The target is a symmetrical bis(5'-nucleosyl)-tetraphosphatase from Bacillota. The site is a patch of helices and neighbouring loops that mixes nonpolar surface with polar and charged side chains.

Target sequence: MPGSLPERPGKVPQALPLQALSLEEALRRAQLKAQATLSPGRYRHVVRVVEMARRLAGHHATDPRPVELAAWIHDLARERPPGELLRLARQAGWEPDAAERADPILLHGPVAAWEAAQEGLTHDPEVLEAVRWHTTARPGLGRTGCLLFLADKLEPGRTYPGVEELRRLAFRDLDQAMAAVLDDLIRYCLDRGLWLPEATVAARNQWLRRGAGTAGGDAKS

The binder is a 122-residue nanobody (VHH), starting from: QWQLVESGGGLVQAGGSLRLSCTASGFTFSTFSIGWYRQTAGNEREWVAFIDFMGGTLYADSVKGRFTISRDNAKNTVYLQMNSLKPEDTAVYYCAAYGFKLKSTLVLISYWGQGTPVTVSS

In silico complex, binder last:
Amino acid sequence: MPGSLPERPGKVPQALPLQALSLEEALRRAQLKAQATLSPGRYRHVVRVVEMARRLAGHHATDPRPVELAAWIHDLARERPPGELLRLARQAGWEPDAAERADPILLHGPVAAWEAAQEGLTHDPEVLEAVRWHTTARPGLGRTGCLLFLADKLEPGRTYPGVEELRRLAFRDLDQAMAAVLDDLIRYCLDRGLWLPEATVAARNQWLRRGAGTAGGDAKS
Amino acid sequence: QWQLVESGGGLVQAGGSLRLSCTASGFTFSTFSIGWYRQTAGNEREWVAFIDFMGGTLYADSVKGRFTISRDNAKNTVYLQMNSLKPEDTAVYYCAAYGFKLKSTLVLISYWGQGTPVTVSS
Repeated sequence: MPGSLPERPGKVPQALPLQALSLEEALRRAQLKAQATLSPGRYRHVVRVVEMARRLAGHHATDPRPVELAAWIHDLARERPPGELLRLARQAGWEPDAAERADPILLHGPVAAWEAAQEGLTHDPEVLEAVRWHTTARPGLGRTGCLLFLADKLEPGRTYPGVEELRRLAFRDLDQAMAAVLDDLIRYCLDRGLWLPEATVAARNQWLRRGAGTAGGDAKS
Repeated sequence: QWQLVESGGGLVQAGGSLRLSCTASGFTFSTFSIGWYRQTAGNEREWVAFIDFMGGTLYADSVKGRFTISRDNAKNTVYLQMNSLKPEDTAVYYCAAYGFKLKSTLVLISYWGQGTPVTVSS
């Protein structure tokens, strides 16, 4: 690829958009954008996710600010038309898979992460991963991603059967909670006849092993 | 084939003005954010101004109030209006386009122009 001027190897101004934005400023802008972009009901859900994510992070001795930022961003594309989600994913270089074509709402996380990076709201890979994978999870999802995934499924406005037991588990053991919530997500997809994302299945099997390891110490008594 | 071409540089007296242009071809400009950078001999390239794909702007402290970045997506062009120029603004000015591709992670894609020299005489 001809460049107009060769760069020194590895020199790219990666932090440029964040040089003007502290984490505090990123949080403020993300909150304002959520409030301006989302319907009131969706915004209230996002507020509850932020609060639940903070509580989970604090309980598990994790800095809450990355997951708070991810939570403010995670639903920014949630109310886009299905055709627009498909178009934006393709514009961003992602060809939707069969599950995503059948249910384009699965793309709202990927699209929200892409737009946040493009506008310089955040370039933190931990935050972007959390947003991108918050709907389906994935194998190897980091701590911020797990906290957001759980907060989104467990925030206080959720009323589905068993949610209180899942909340108590999340405040006791993140690995076991991930496994249990992934089981619940898979059951939901099966019960509704929805496409079952491959990433969700792979994540479920990984977290099942991790959660079993944390519980296995008690099984011998 | 993509290109970014800067123009508008030259020699100007202190206190004067220049307008730099950065024109893109071979890729869809409207989905990219654009930064202006400058480099003096023997120094690292320094960020000057940034305009995101929606038109939001950011400026380095050294140029706030004197420089203005703008974009015209219909012409695939970003402008840097430089007013109240000082000898310390002397540098080669580069534009760069930044975009992210959505993969299993987000991947940074960047394109750089050739640079346009600006000399501010005292």

Every structure and outcome here is computed, and nothing said about binding comes from a measurement. Numbering is sequential along each chain, with no antibody scheme. Substitutions are always in the binder, and each design is compared with the parent sequence, meaning the best one so far.

## Design 1

F53A+I109T makes predicted binding much weaker, leaving no reliable model of the complex. In CDR2, F53 rests against target Q118 and E119, whereas I109 in CDR3 has no consistent partner. Losing the ring is the likelier cause, though neither substitution is tested alone.

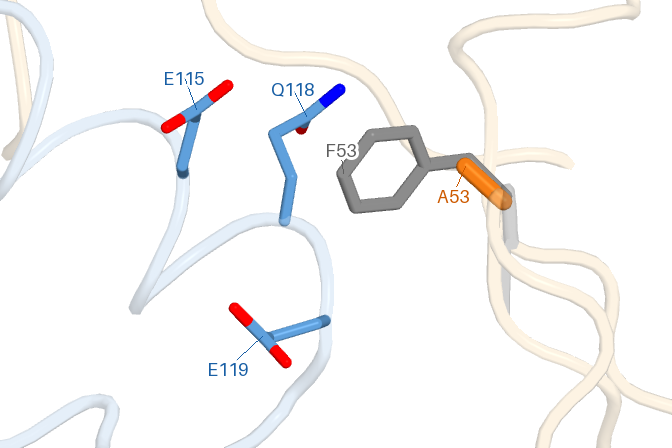
F53A overlaid on the parent's pose near target E115, Q118 and E119, with the old side chain gray, the new one orange and target residues blue. Throughout, dashed lines are the polar contacts of just the one model drawn; some don't hold up in repeat predictions, and the text doesn't count them.

## Design 2

L58M+K101F+S104W underperforms badly in silico and cannot be placed with confidence. In the parent sequence, L58 has no stable contact, K101 grazes target A92 and G93, and the S104 backbone hydrogen-bonds to target R132 and W133. The added aromatics may keep CDR3 from presenting that backbone.

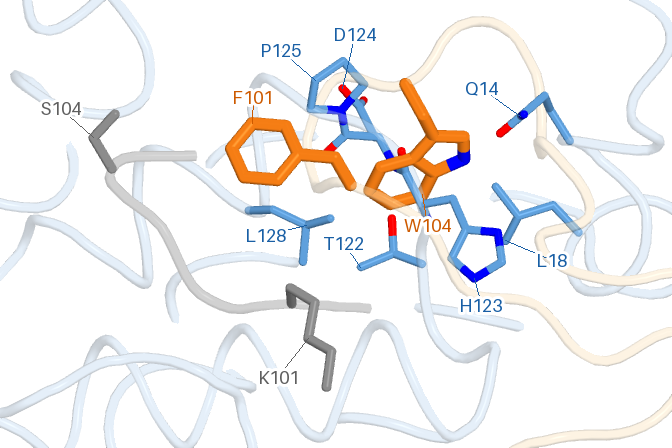
S104W and K101F overlaid on the parent's pose, with target Q14, L18, H123 and L128.

## Design 3

With Y98G+S104R, predicted affinity is far lower and the binding mode is uncertain. Binder Y98 only brushes target Q118, so lost contact explains little. Glycine could loosen CDR3, or arginine could disturb the backbone bonds at position 104.

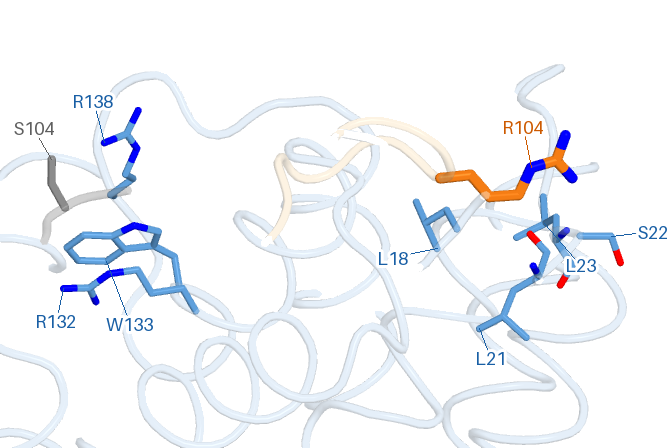
S104R overlaid on the parent's pose, with target R132, W133 and R138.

## Design 4

Predicted binding is much weaker for F53S+L102K+S104R, with no dependable pose. Binder L102 normally nestles among target A92, W94, P110 and R132, its backbone bonded to that of A92. Lysine probably suits this largely nonpolar spot poorly, but the missing F53 ring and the arginine may also contribute.

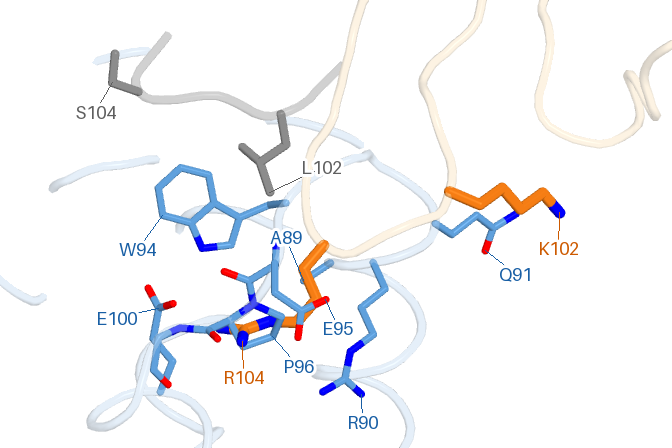
L102K and S104R overlaid on the parent's pose, with target A89, Q91 and W94.

## Design 5

T31V+G99Y+L106R also underperforms heavily in silico, without a trustworthy complex. In the parent sequence, T31 in CDR1 contacts target Q91 and Q118, G99 skims target Q118, and L106 lies against target A113 and W114. A charge on that last, hydrophobic surface is one plausible problem.

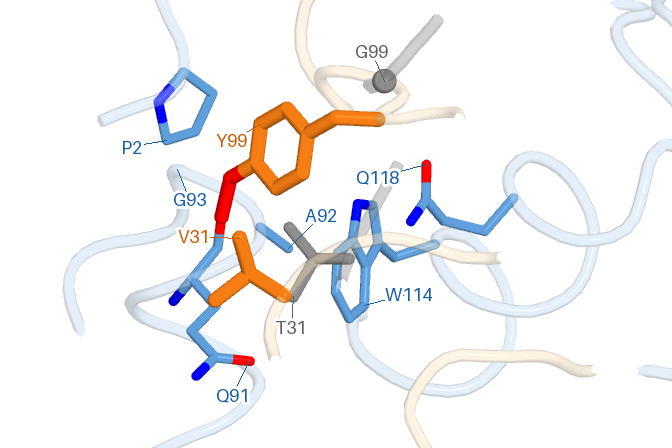
G99Y and T31V, with target Q91, W114 and Q118.

## Design 6

D52S+F53L makes predicted binding much stronger and replaces the starting design as the parent sequence. Binder D52 sits against target E119, acid beside acid, while serine hydrogen-bonds to it, which plausibly turns repulsion into attraction. L53 keeps contact with target Q118 but not E119.

The nanobody also resettles, bringing its Y37 against target L18 and its L58 against target R29 and G120, while T31 loses its backbone bond to target Q118. The gain belongs to the pair of substitutions.

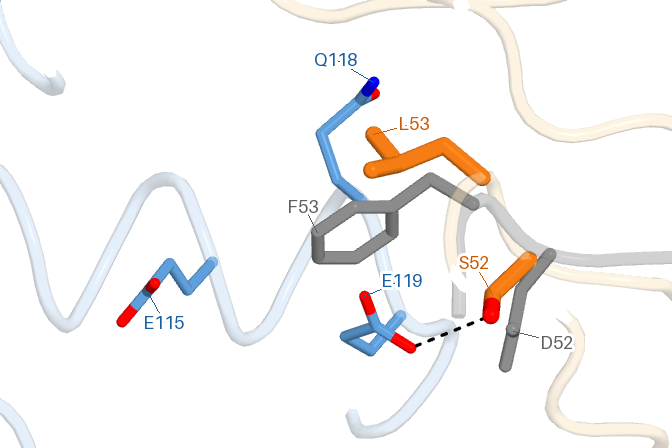
F53L and D52S, with target E115, Q118 and E119.

## Design 7

Predicted affinity falls sharply with F100S+L106F+Y111D, and no convincing pose remains. Binder F100 covers target A117, Q118 and H123, which serine is too small to do. L106 fits against target A113, W114 and L128, where a rigid ring may be awkward. Y111 has only a glancing contact with target G10 to lose.

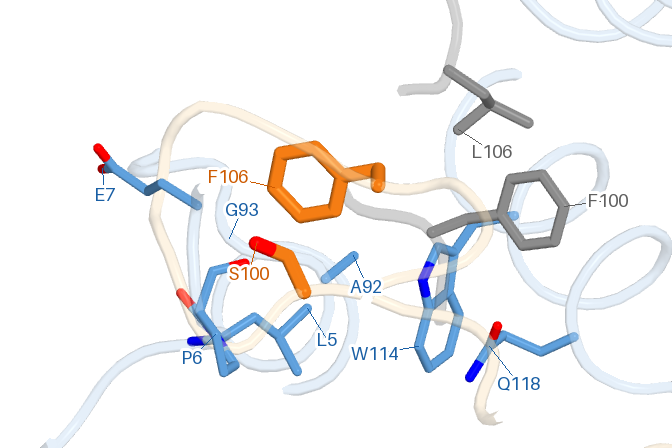
L106F and F100S overlaid on the parent's pose, with target A92, W114 and Q118.

## Design 8

L53F+L108P+S110E leaves predicted binding about the same and is not carried forward. Binder position 108 lets go of target L16, and position 110 loses its backbone bond to target G10. F53 still meets target Q118, and as the binder moves, its T31 gains contacts with target Q91, W114 and Q118. Gains and losses may roughly cancel.

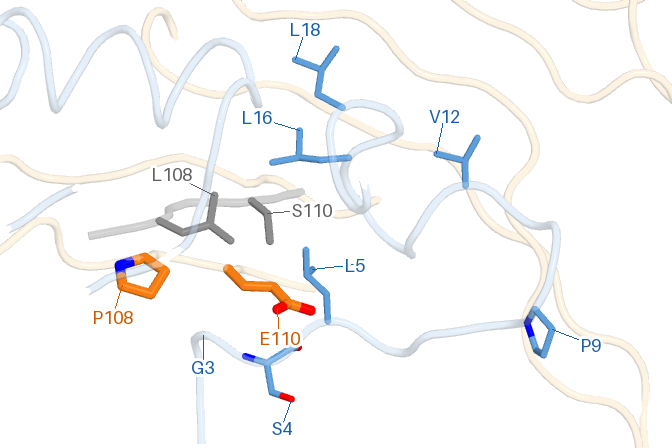
L108P and S110E, with target P9, V12, L16 and L18.

## Design 9

F50Y+K103F+S110F gives far lower predicted affinity and no reliable placement. In the parent sequence, F50 leans on target Q19, E119 and G120, where an extra hydroxyl might not fit. K103 and S110 bond through their backbones to target R132 and G10 respectively, so their contacts reveal no clear culprit.

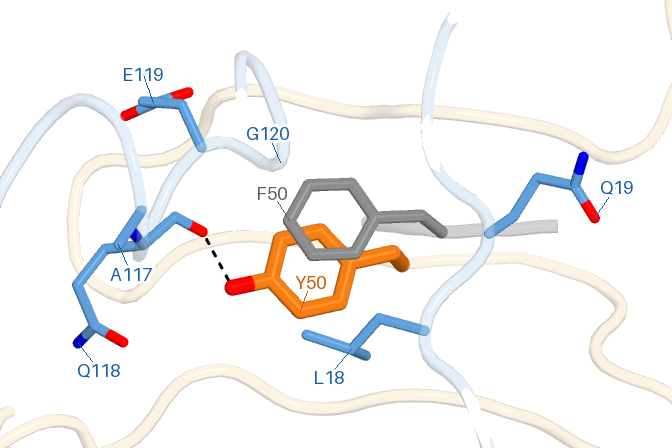
F50Y, with target Q19, E119 and G120.

## Design 10

L58Q+Y98H+S110E underperforms the parent sequence in silico. Binder Q58 stays on target L21 and hydrogen-bonds to the target G120 backbone, but no longer reaches target R29. In the altered pose, H98 meets target L18 and position 110 loses its bond to target G10. The new contacts apparently fail to repay the lost ones.

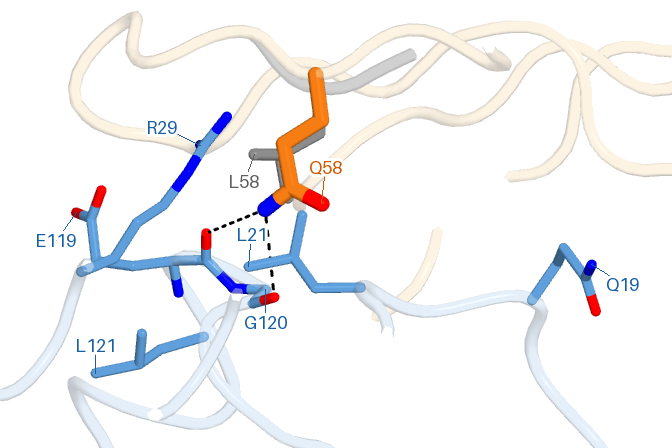
L58Q, with target L21, R29 and G120.

## Design 11

Predicted binding is weaker with L53F+T57V. Binder F53 adds target W114 to its Q118 contact, and position 57 has no regular partner either way. However, the binder shifts, so that L58 leaves target R29 and G120 and F100 stops packing against target Q118. Those losses may outweigh the ring's gain.

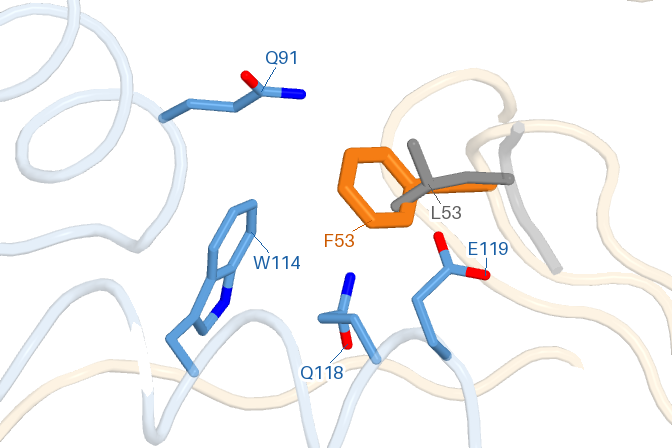
L53F, with target Q91, W114, Q118 and E119.

## Design 12

M54R+F100Y+S110E raises predicted affinity and becomes the parent sequence. Where methionine simply touches target E119, R54 forms salt bridges with target E115 and E119. Binder Y100 keeps the backbone bonds to target W114 and Q118 and adds a hydrogen bond to target H123. Either could explain the gain, which comes despite position 110 again losing its bond to target G10.

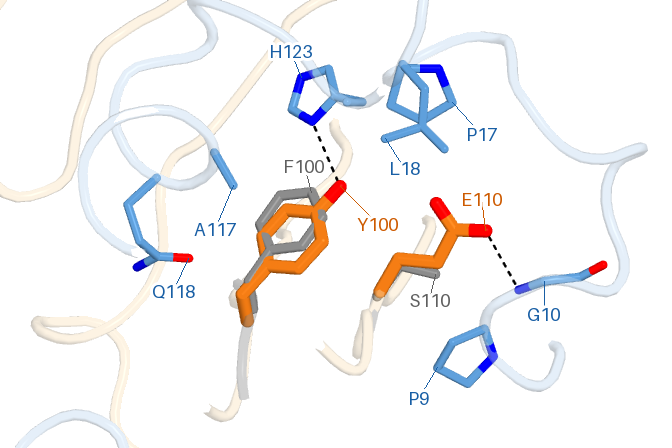
F100Y and S110E, with target G10, A117, Q118 and H123.

## Design 13

Y98I+K101R+S104K outperforms that sequence in silico, and all three substitutions are kept. Binder position 98 trades target H123 for L18, a natural aliphatic partner for isoleucine. R101 stays peripheral, and K104 preserves the backbone bonds to target R132 and W133, so a long, positive side chain can be tolerated there.

A change of pose may also help: binder S33 gains a hydrogen bond to target Q118, L53 reaches target W114, and L58 meets target G120.

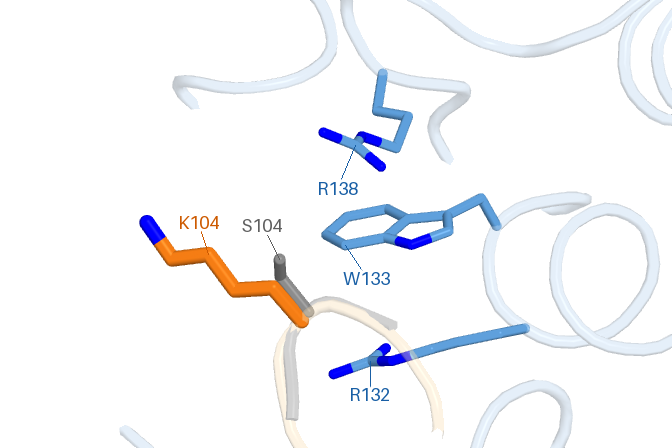
S104K, with target R132, W133 and R138.

## Design 14

With R54E+L108Y, predicted binding is much weaker. The salt bridges to target E115 and E119 disappear, and E54 hardly reaches that acidic pair. Position 108 moves from target L18 to L16, and the displaced binder loses its L58 contact with target R29. Charge reversal is the most natural explanation, although the tyrosine may share the blame.

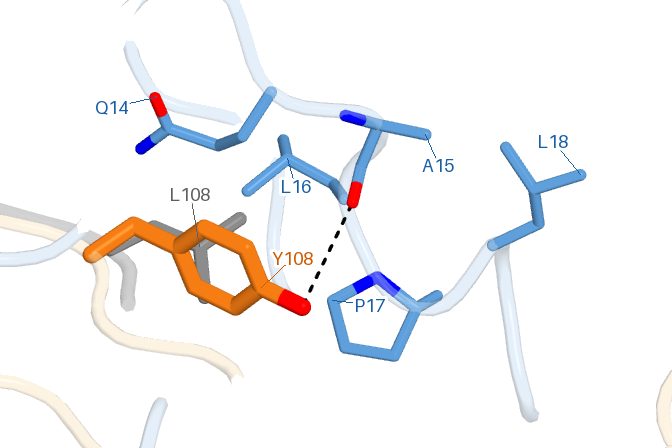
L108Y, with target L16, P17 and L18.

## Design 15

G99N+L102D underperforms by a wide margin in silico, with no credible binding mode. Binder G99 has little contact, but L102 is surrounded by target A89, A92, W94, P110 and R132. Burying a carboxylate there should be costly, echoing the lysine in design 4.

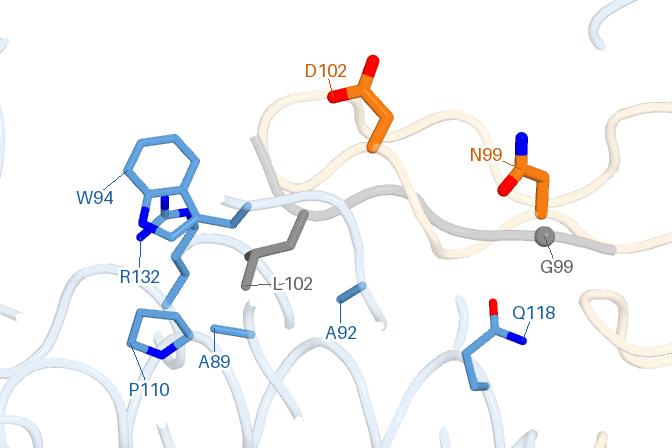
L102D and G99N overlaid on the parent's pose, with target A92, W94, P110, Q118 and R132.

## Design 16

Predicted affinity is higher with L53F+G99Q, and both substitutions are retained. Binder F53 touches target W114 and Q118 just as leucine does, and Q99 only skims target Q118. Elsewhere, binder S33 loses a hydrogen bond to target Q118 and R45 leaves target L16. These contacts do not explain the improvement, and designs 8 and 11 show that L53F is no guarantee of one.

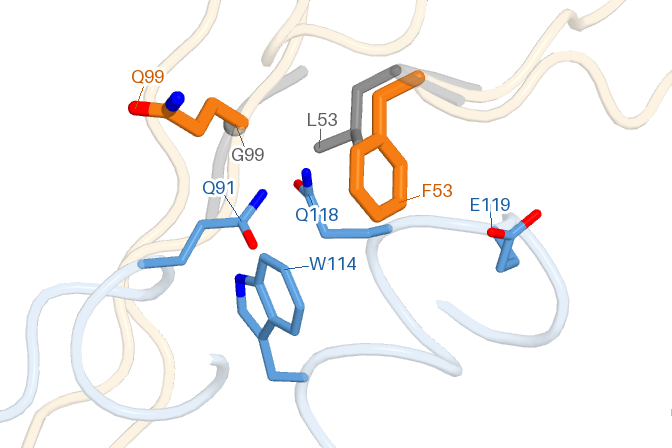
L53F and G99Q, with target Q91, W114, Q118 and E119.

## Overall picture

Design 16 is the best of the series, with much stronger predicted binding than the start. It carries D52S+M54R+Y98I+G99Q+F100Y+K101R+S104K+S110E, with position 53 back at phenylalanine.

Final sequence: QWQLVESGGGLVQAGGSLRLSCTASGFTFSTFSIGWYRQTAGNEREWVAFISFRGGTLYADSVKGRFTISRDNAKNTVYLQMNSLKPEDTAVYYCAAIQYRLKKTLVLIEYWGQGTPVTVSS

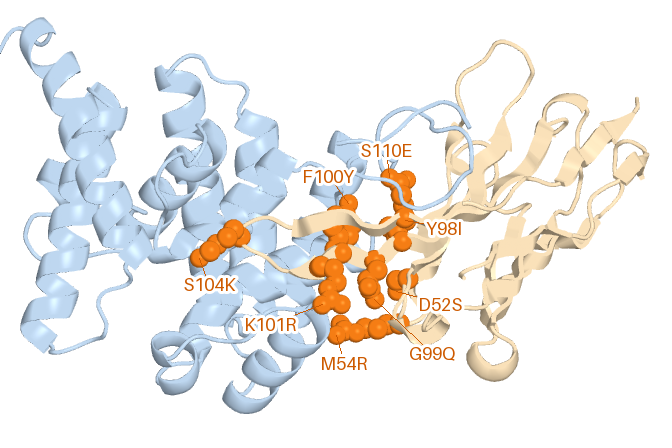
The whole final complex, with the target pale blue, the binder pale orange and side chains that differ from the start as orange spheres.

The final interface is modelled with confidence, but substitutions always come in groups, so preferences at single positions are inferences. In CDR2, the predictions favor complementing target E115 and E119 with a small, neutral hydrogen-bonding residue at 52 and a positive one at 54. They also favor phenylalanine or leucine at 53, against target W114 and Q118, and keeping binder F50 and L58.

In CDR3, they favor an aromatic at 100 beside target H123, leucine at 102 against target W94 and P110, and leucine at 106 against target A113 and W114. Aliphatic residues at 98 and 108 suit target L18. Backbone hydrogen bonds from binder positions 100 and 102 to 104 anchor the loop, so its shape probably matters alongside its side chains.

The predictions argue against acids facing target E119, small residues at binder 53 or 100, and charges at binder 102 or 106.